The target is a thioredoxin from Coriobacteriales. The site combines helices near its N-terminus with neighboring strands and loops, mixing nonpolar and charged side chains.

Target sequence: MHLRELAPGEQLEDIIASSPLALLQFGTQSCAPCGALHQKIDSWLDEREKTPGHLPLAAVYISLDEHPALAAQADVLSAPTLRFYAEGQLWAEAKGYFSLEAFLGRAERAEQILQEGTASQTR

The starting binder is a nanobody: EVQLVESGGGLVQPGGSLRLSCAASGYTLSKLVMGWYRQAPGKGREFVAAIRLFGTTEYADSVKGRFTISRDNSKNTVYLQMNSLRAEDTAVYYCAAQRVLRREFDYWGQGTQVTVSS

The two are predicted to dock like this:
């Protein structure tokens, strides 16, 4: 599994609203660290996919060069920006200078909390 | 684009109940975080309750245990059940909506008056 680019005409809000989990990377052509970050996230996604028991996750790369209106809609002020959504709720955001390990740790905790809450409810 | 219309406000005695409704149009409710805010005369707008896409709710401390937010996506409508009403609950109640890419509520209704008075 890898971060896939948001296609022309594809609605990012539909992806967030329909996926139990969503991981987003916002980037630009001028973003020097975005390529390396993308590759590190792809490695994490690959390892996650090999482990059973995870909720479905949508992983999307958003080129703000290709989708300039999304910068304003999302209030994204810098690249790279990472966001993790669980059930449509923004659980983690990392921008500027950050630790990817810390961000991914928050994403993993959000999934764990969601699965524990779901297991305790009659759904 | 998103339009919100509140209803169900009125005059009620302390200890009474009211149910507010908020009808959304122009966008599907299932893609919105929905909330209620209130504003008493001479005060700032105050958070009351929110419900997220998958049903997670949040309440202001002042209303926990008395108010319940809910939604019916098939009717594109959000509700606020208000029980054990007190004089301090007197305010104009506003329905609010937030698209998931935003960090704050972008869309607001015109408000409905709730008056709690003996």
């Amino acid at each position: 599994m890898h971060l896939r680019e948001l296609a022309p005409g594809e609605q990012l809000e539909d992806i967030i609203a329909s996926s139990p989990l969503a991981l987003l990377q916002f980037g630009t052509q001028s973003c020097a660290p975005c390529g390396a970050l993308h590759q590190k996230i792809d490695s994490w996604l690959d390892e996650r996919e090999k482990t059973p028991g995870h909720l479905p996750l949508a992983a999307v790369y958003i080129s703000l060069d290709e989708h300039p209106a999304l910068a304003a809609q999302a209030d994204v002020l810098s690249a790279p920006t990472l966001r993790f959504y669980a059930e449509g709720q923004l659980w983690a955001e990392a921008k500027g200078y950050f630790s990817l390990e810390a961000f991914l740790g928050r994403a993993e905790r959000a999934e764990q909390i969601l699965q524990e809450g779901t297991a305790s409810q009659t759904r | 684009e998103v339009q919100l219309v509140e209803s169900g406000g009125g005059l009620v005695q302390p200890g009474g109940s009211l149910r507010l409704s908020c009808a959304a149009s122009g966008y599907t409710l299932s893609k919105l975080v929905m909330g209620w805010y209130r504003q008493a005369p001479g005060k700032g707008r105050e958070f009351v309750a929110a419900i997220r896409l998958f049903g997670t709710t949040e309440y202001a401390d002042s209303v926990k245990g008395r108010f319940t937010i809910s939604r019916d996506n098939s009717k594109n409508t959000v509700y606020l059940q208000m029980n054990s009403l007190r004089a301090e609950d007197t305010a104009v109640y506003y329905c609010a909506a937030q698209r998931v890419l935003r960090r704050e509520f972008d869309y607001w209704g015109q408000g409905t008056q709730v008056t709690v008075s003996s």

Residues are numbered sequentially along each chain, not by an antibody scheme, and all mutations are in the binder. Every structure and effect here is predicted, with no measurements involved.

## Mutant 1

Claim: p.Arg52Ser + p.Leu53Phe binds better than the starting design. Agree or disagree?

Disagree; predicted binding is far worse. In the original CDR2, Arg52 hydrogen-bonds to target Gln89 and Leu53 rests against target Ala17. The mutant cannot be placed reliably, and neither mutation can be blamed alone. The starting design remains the current lead.

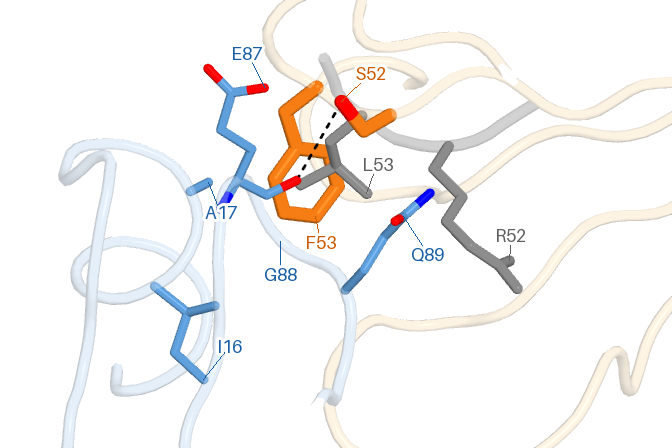
p.Arg52Ser + p.Leu53Phe near target Ala17 and Gln89, with old side chains gray, new ones orange and target residues blue. Here and below, any dashes link polar atoms that lie close in one sampled model; the text counts only contacts that most of the models share.

## Mutant 2

Which direction does binding move with p.Gln98Lys?

Sharply downward in the prediction, so the mutation is dropped. Gln98, in CDR3, has no consistent target contact, and the lysine variant finds no dependable binding position. The contacts do not explain the loss.

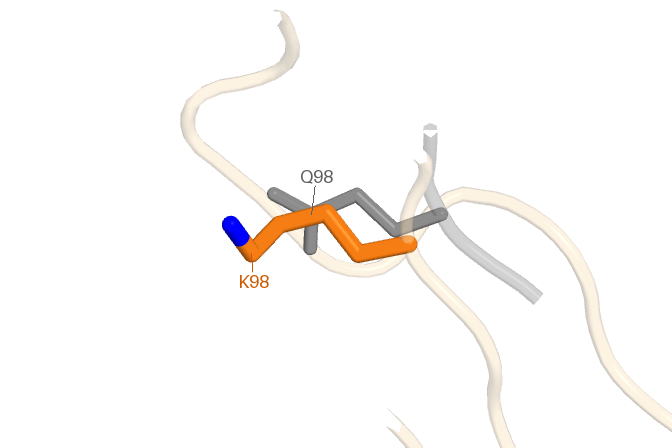
p.Gln98Lys, with no target residue near enough to draw.

## Mutant 3

Would p.Glu58Asn be expected to raise or lower binding?

Neither; it likely stays about the same. Neither side chain at this CDR2 position steadily engages the target, which may explain the tolerance. Glu58 stays.

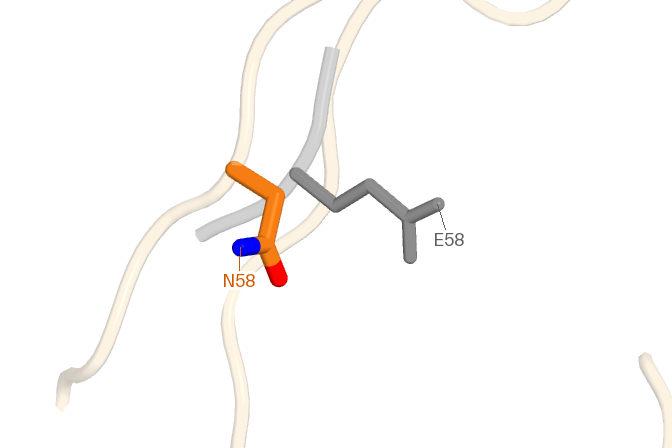
p.Glu58Asn, with no target residue in range.

## Mutant 4

Keep or toss p.Arg52His?

Keep; predicted binding improves, and this becomes the current lead. Histidine still lies against target Gln89 but lacks arginine's hydrogen bond, so that bond appears dispensable. A shorter, mostly neutral side chain may suit this CDR2 position better.

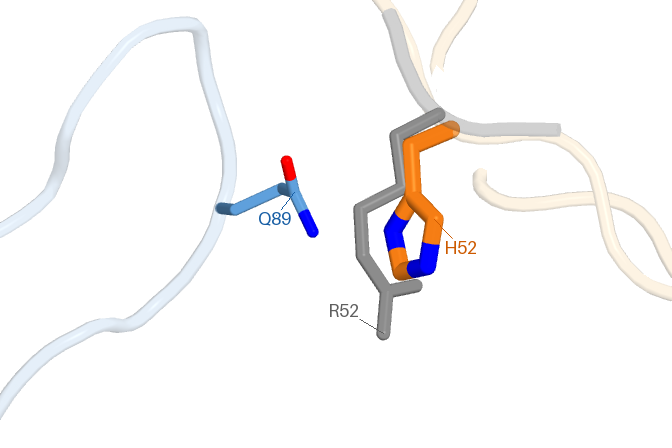
p.Arg52His beside target Gln89.

## Mutant 5

What is the net effect of p.Tyr27His + p.Arg103Lys on binding?

Essentially none is predicted, and the current lead stands. In CDR1, His27 preserves tyrosine's hydrogen bond to target Glu13. In CDR3, Lys103 loses arginine's bonds to target Asp75, but keeps the salt bridge to target Glu93 and touches target Leu90. Each replacement plausibly retains enough of the original chemistry.

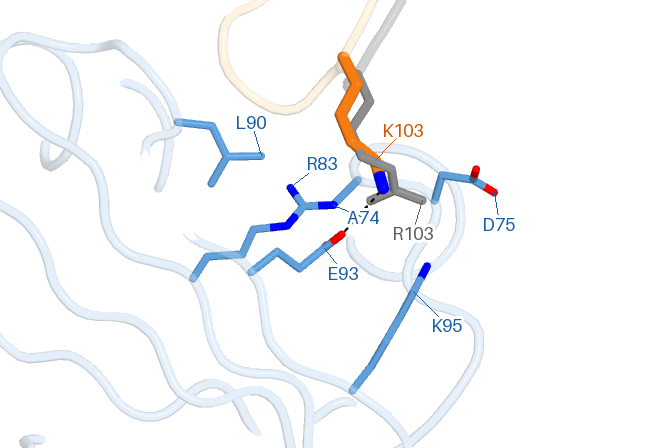
p.Arg103Lys among target Asp75, Leu90 and Glu93.

## Mutant 6

Weaker or stronger: the binder with p.Leu53Trp + p.Phe54Ile?

Much weaker, as modelled, so both are discarded. Binder Leu53 and Phe54 share target Ala17, with Phe54 also meeting target Glu87. No reliable complex emerges for the mutant. Tryptophan may crowd this patch, or isoleucine may cover it poorly.

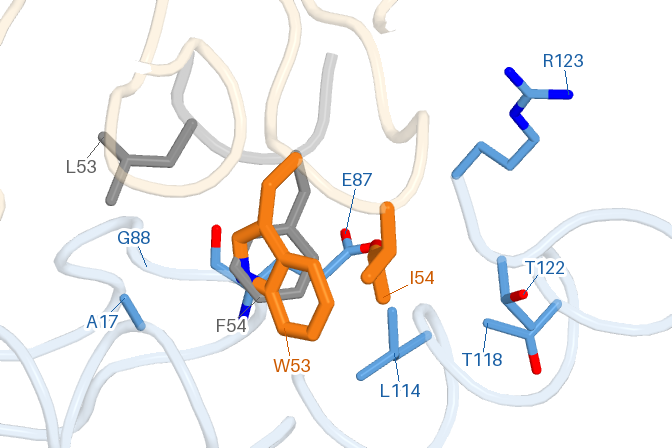
p.Leu53Trp + p.Phe54Ile near target Ala17 and Glu87.

## Mutant 7

Claim: p.His52Phe + p.Arg99Gly binds better than the current lead. Agree or disagree?

Disagree; computed binding is far worse, and neither is kept. Phe52 touches target Glu87 as well as Gln89, and binder Leu53 gains a backbone hydrogen bond to that glutamate. However, Gly99 forfeits arginine's salt bridge to target Glu13, and binder Val100 loses its backbone bond to target Tyr85. The CDR3 losses may outweigh the CDR2 gains, though neither mutation is tested alone.

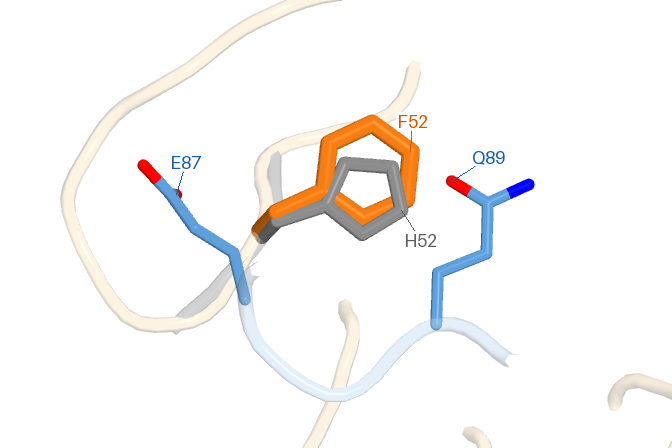
p.His52Phe beside target Glu87 and Gln89, with the old binder overlaid on the new pose.

## Mutant 8

Which way does binding move with p.Tyr27His + p.Phe54Pro?

Steeply downward, by prediction, so the pair is dropped. Pro54 keeps contact with target Glu87 but loses Ala17, while binder His27 and Arg99 both disengage from target Glu13. Since His27 is tolerated in mutant 5, suspicion leans toward proline, which removes an aromatic ring and constrains the backbone.

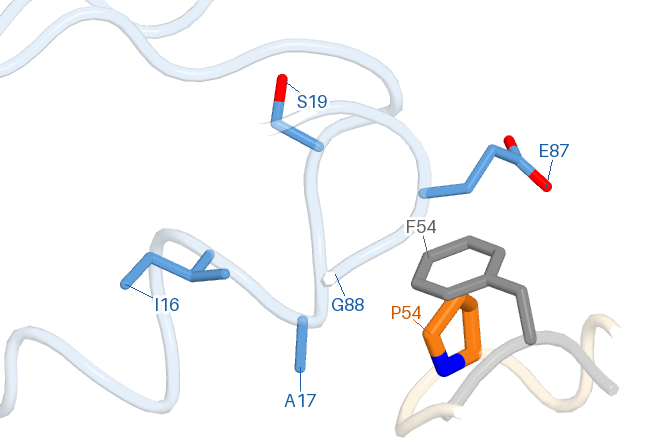
p.Phe54Pro near target Ala17 and Glu87.

## Mutant 9

Should p.Phe54Tyr + p.Arg102Glu be expected to raise or lower binding?

Lower it greatly, most likely; the current lead stays. The mutant's placement is too uncertain to read contacts from. Binder Arg102 originally hydrogen-bonds to the backbone of target Ala72 and Gln73, a donor role glutamate cannot fill, while Tyr54 adds a hydroxyl to a packing ring. Either could be responsible.

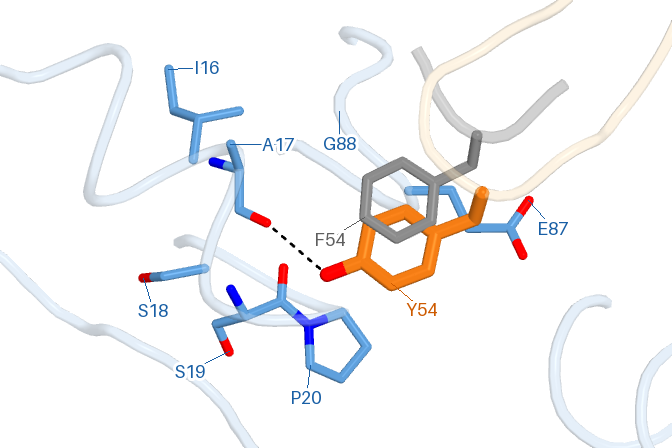
p.Phe54Tyr near target Ala17, Pro20 and Glu87.

## Mutant 10

For binding, is p.Arg103Trp one to keep or toss?

Toss; predicted binding worsens greatly. Tryptophan touches and hydrogen-bonds to target Glu93, but arginine's salt bridges to target Asp75 and Glu93 vanish. Positive charge seems valuable here, despite target Arg83 and Lys95 nearby.

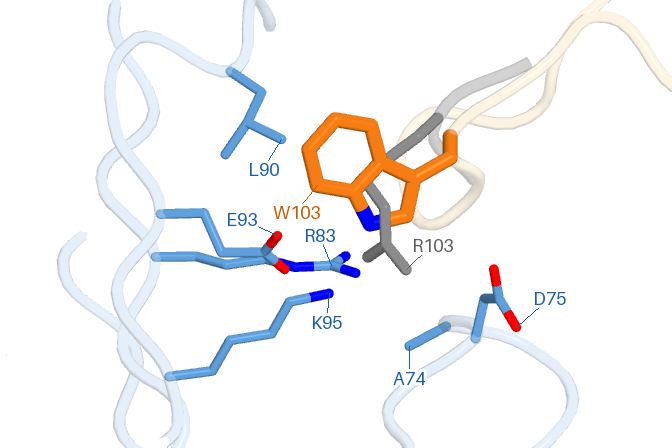
p.Arg103Trp among target Asp75, Arg83, Glu93 and Lys95.

## Mutant 11

What is the net effect of p.Phe54Leu?

A large predicted loss of binding, so Phe54 stays. Leucine still meets target Glu87 but misses Ala17, and binder Lys31 and Leu101 lose packing against target Asp14 and Gln73, respectively. Hydrophobicity alone appears insufficient; the ring's reach and shape probably matter.

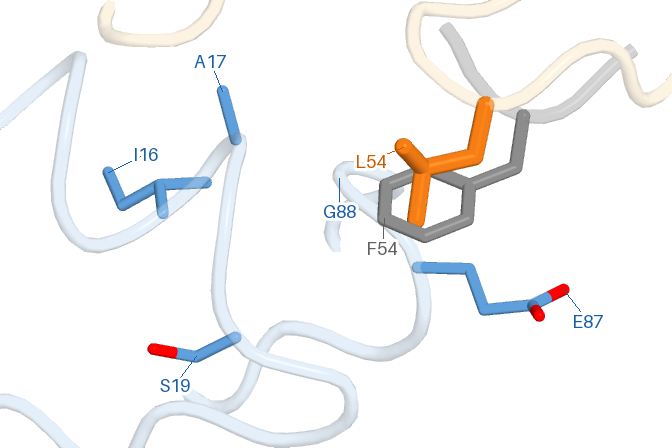
p.Phe54Leu near target Ala17 and Glu87.

## Mutant 12

Is the binder weaker or stronger with p.Leu101Phe?

Far weaker in the model, so leucine is retained. This CDR3 residue nestles among target Leu12, Glu13, Gln73 and Ala74, its backbone hydrogen-bonded to target Arg83. Phenylalanine yields no trustworthy arrangement, perhaps because its ring cannot fit there.

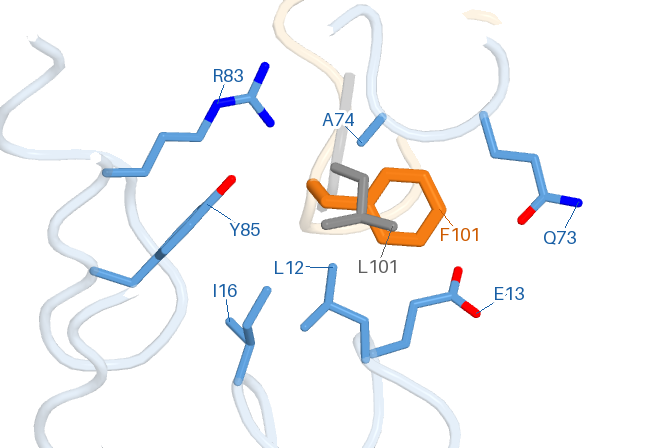
p.Leu101Phe among target Leu12, Glu13, Gln73 and Ala74.

## Mutant 13

Claim: p.His52Leu + p.Gln98Lys binds better than the current lead. Agree or disagree?

Agree; predicted binding improves, and both mutations enter the current lead. Leu52 touches target Glu87 in addition to Gln89, and Lys98, unlike glutamine, hydrogen-bonds to target Gln89. Binder Leu53 gains packing against target Glu87 and Gly88 and a backbone bond to the former, although binder Val100 loses its bond to target Tyr85.

Lys98 fares badly in mutant 2, where the binder still has Arg52, so it may depend on that other positive charge being absent. Neither mutation earns sole credit.

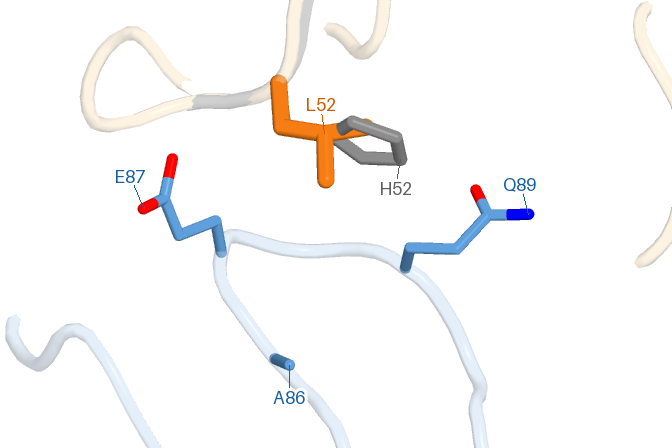
p.His52Leu near target Ala86, Glu87 and Gln89, with the old binder overlaid on the new pose.

## Mutant 14

Which direction does binding take with p.Leu52Tyr?

Downward, as computed, so Leu52 stays. Tyrosine keeps the contacts with target Glu87 and Gln89 and also reaches target Ala119. These contacts do not explain the decline, though the larger ring may fit less comfortably.

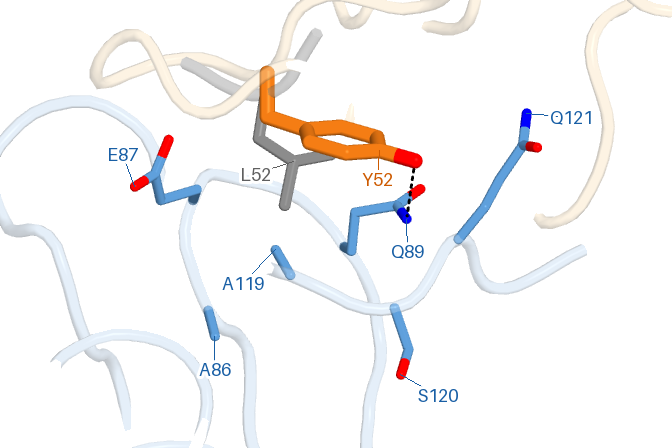
p.Leu52Tyr near target Glu87, Gln89 and Ala119.

## Mutant 15

Would p.Val33Thr + p.Leu53Val be expected to raise or lower binding?

Lower it markedly, most likely, and neither is kept. In CDR1, Thr33 gives up valine's contact with target Gly88 and only grazes target Gln89. Val53 retains target Ala17 but loses Glu87 and Gly88. Backbone bonds from binder positions 53 to 55 to target Glu87 also disappear, suggesting that the pair unseats CDR2.

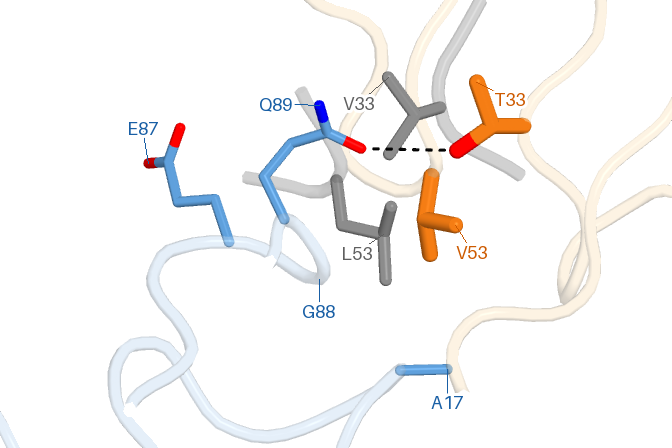
p.Val33Thr + p.Leu53Val near target Ala17, Glu87, Gly88 and Gln89.

## Mutant 16

Keep or toss p.Tyr27Phe + p.Arg103Gln?

Toss; modelled binding is far worse. Lacking a hydroxyl, Phe27 merely brushes target Glu13 instead of hydrogen-bonding to it. Neutral Gln103 loses the salt bridges to target Asp75 and Glu93. Both losses may contribute.

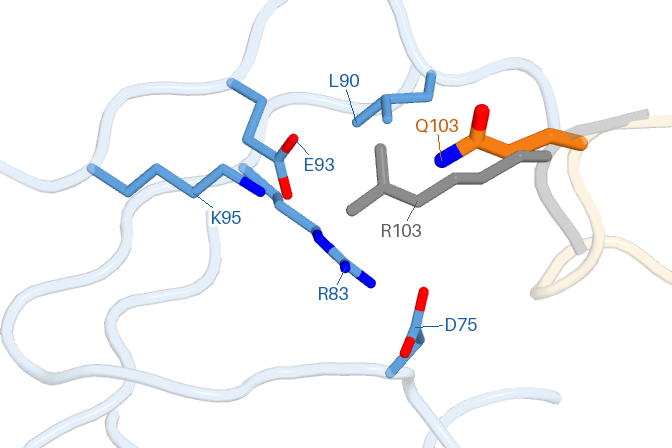
p.Arg103Gln near target Asp75 and Glu93.

## What the target wants

The best design overall is mutant 13, carrying p.Arg52Leu + p.Gln98Lys relative to the starting design, and it is predicted to bind far better than that design.

Final sequence: EVQLVESGGGLVQPGGSLRLSCAASGYTLSKLVMGWYRQAPGKGREFVAAILLFGTTEYADSVKGRFTISRDNSKNTVYLQMNSLRAEDTAVYYCAAKRVLRREFDYWGQGTQVTVSS

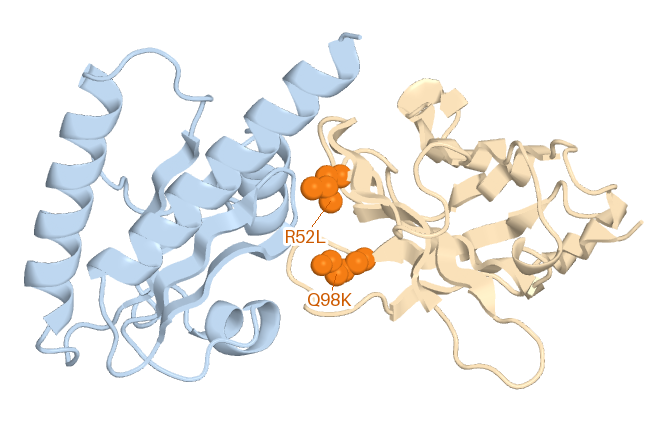
The final complex, with the target pale blue, the binder pale orange and side chains differing from the start as orange spheres.

In CDR2, the predictions favor Leu52, Leu53 and Phe54 spanning target Ala17 and Glu87 to Gln89, with the loop's backbone bonded to target Glu87. Binder Val33 supports this patch, as does Lys98 when paired with Leu52. Against the target helix, they favor aliphatic Val100 and Leu101, with Arg99 and a hydrogen-bond donor at binder position 27 facing target Glu13. Binder position 103 is best left positive, near target Glu93.

The predictions discourage phenylalanine at binder position 101, tyrosine at 52, leucine at 54, neutral residues at 103, and Lys98 alongside Arg52. Changes at 33, 53, 99 and 102 also look risky, though they appear only in paired mutations.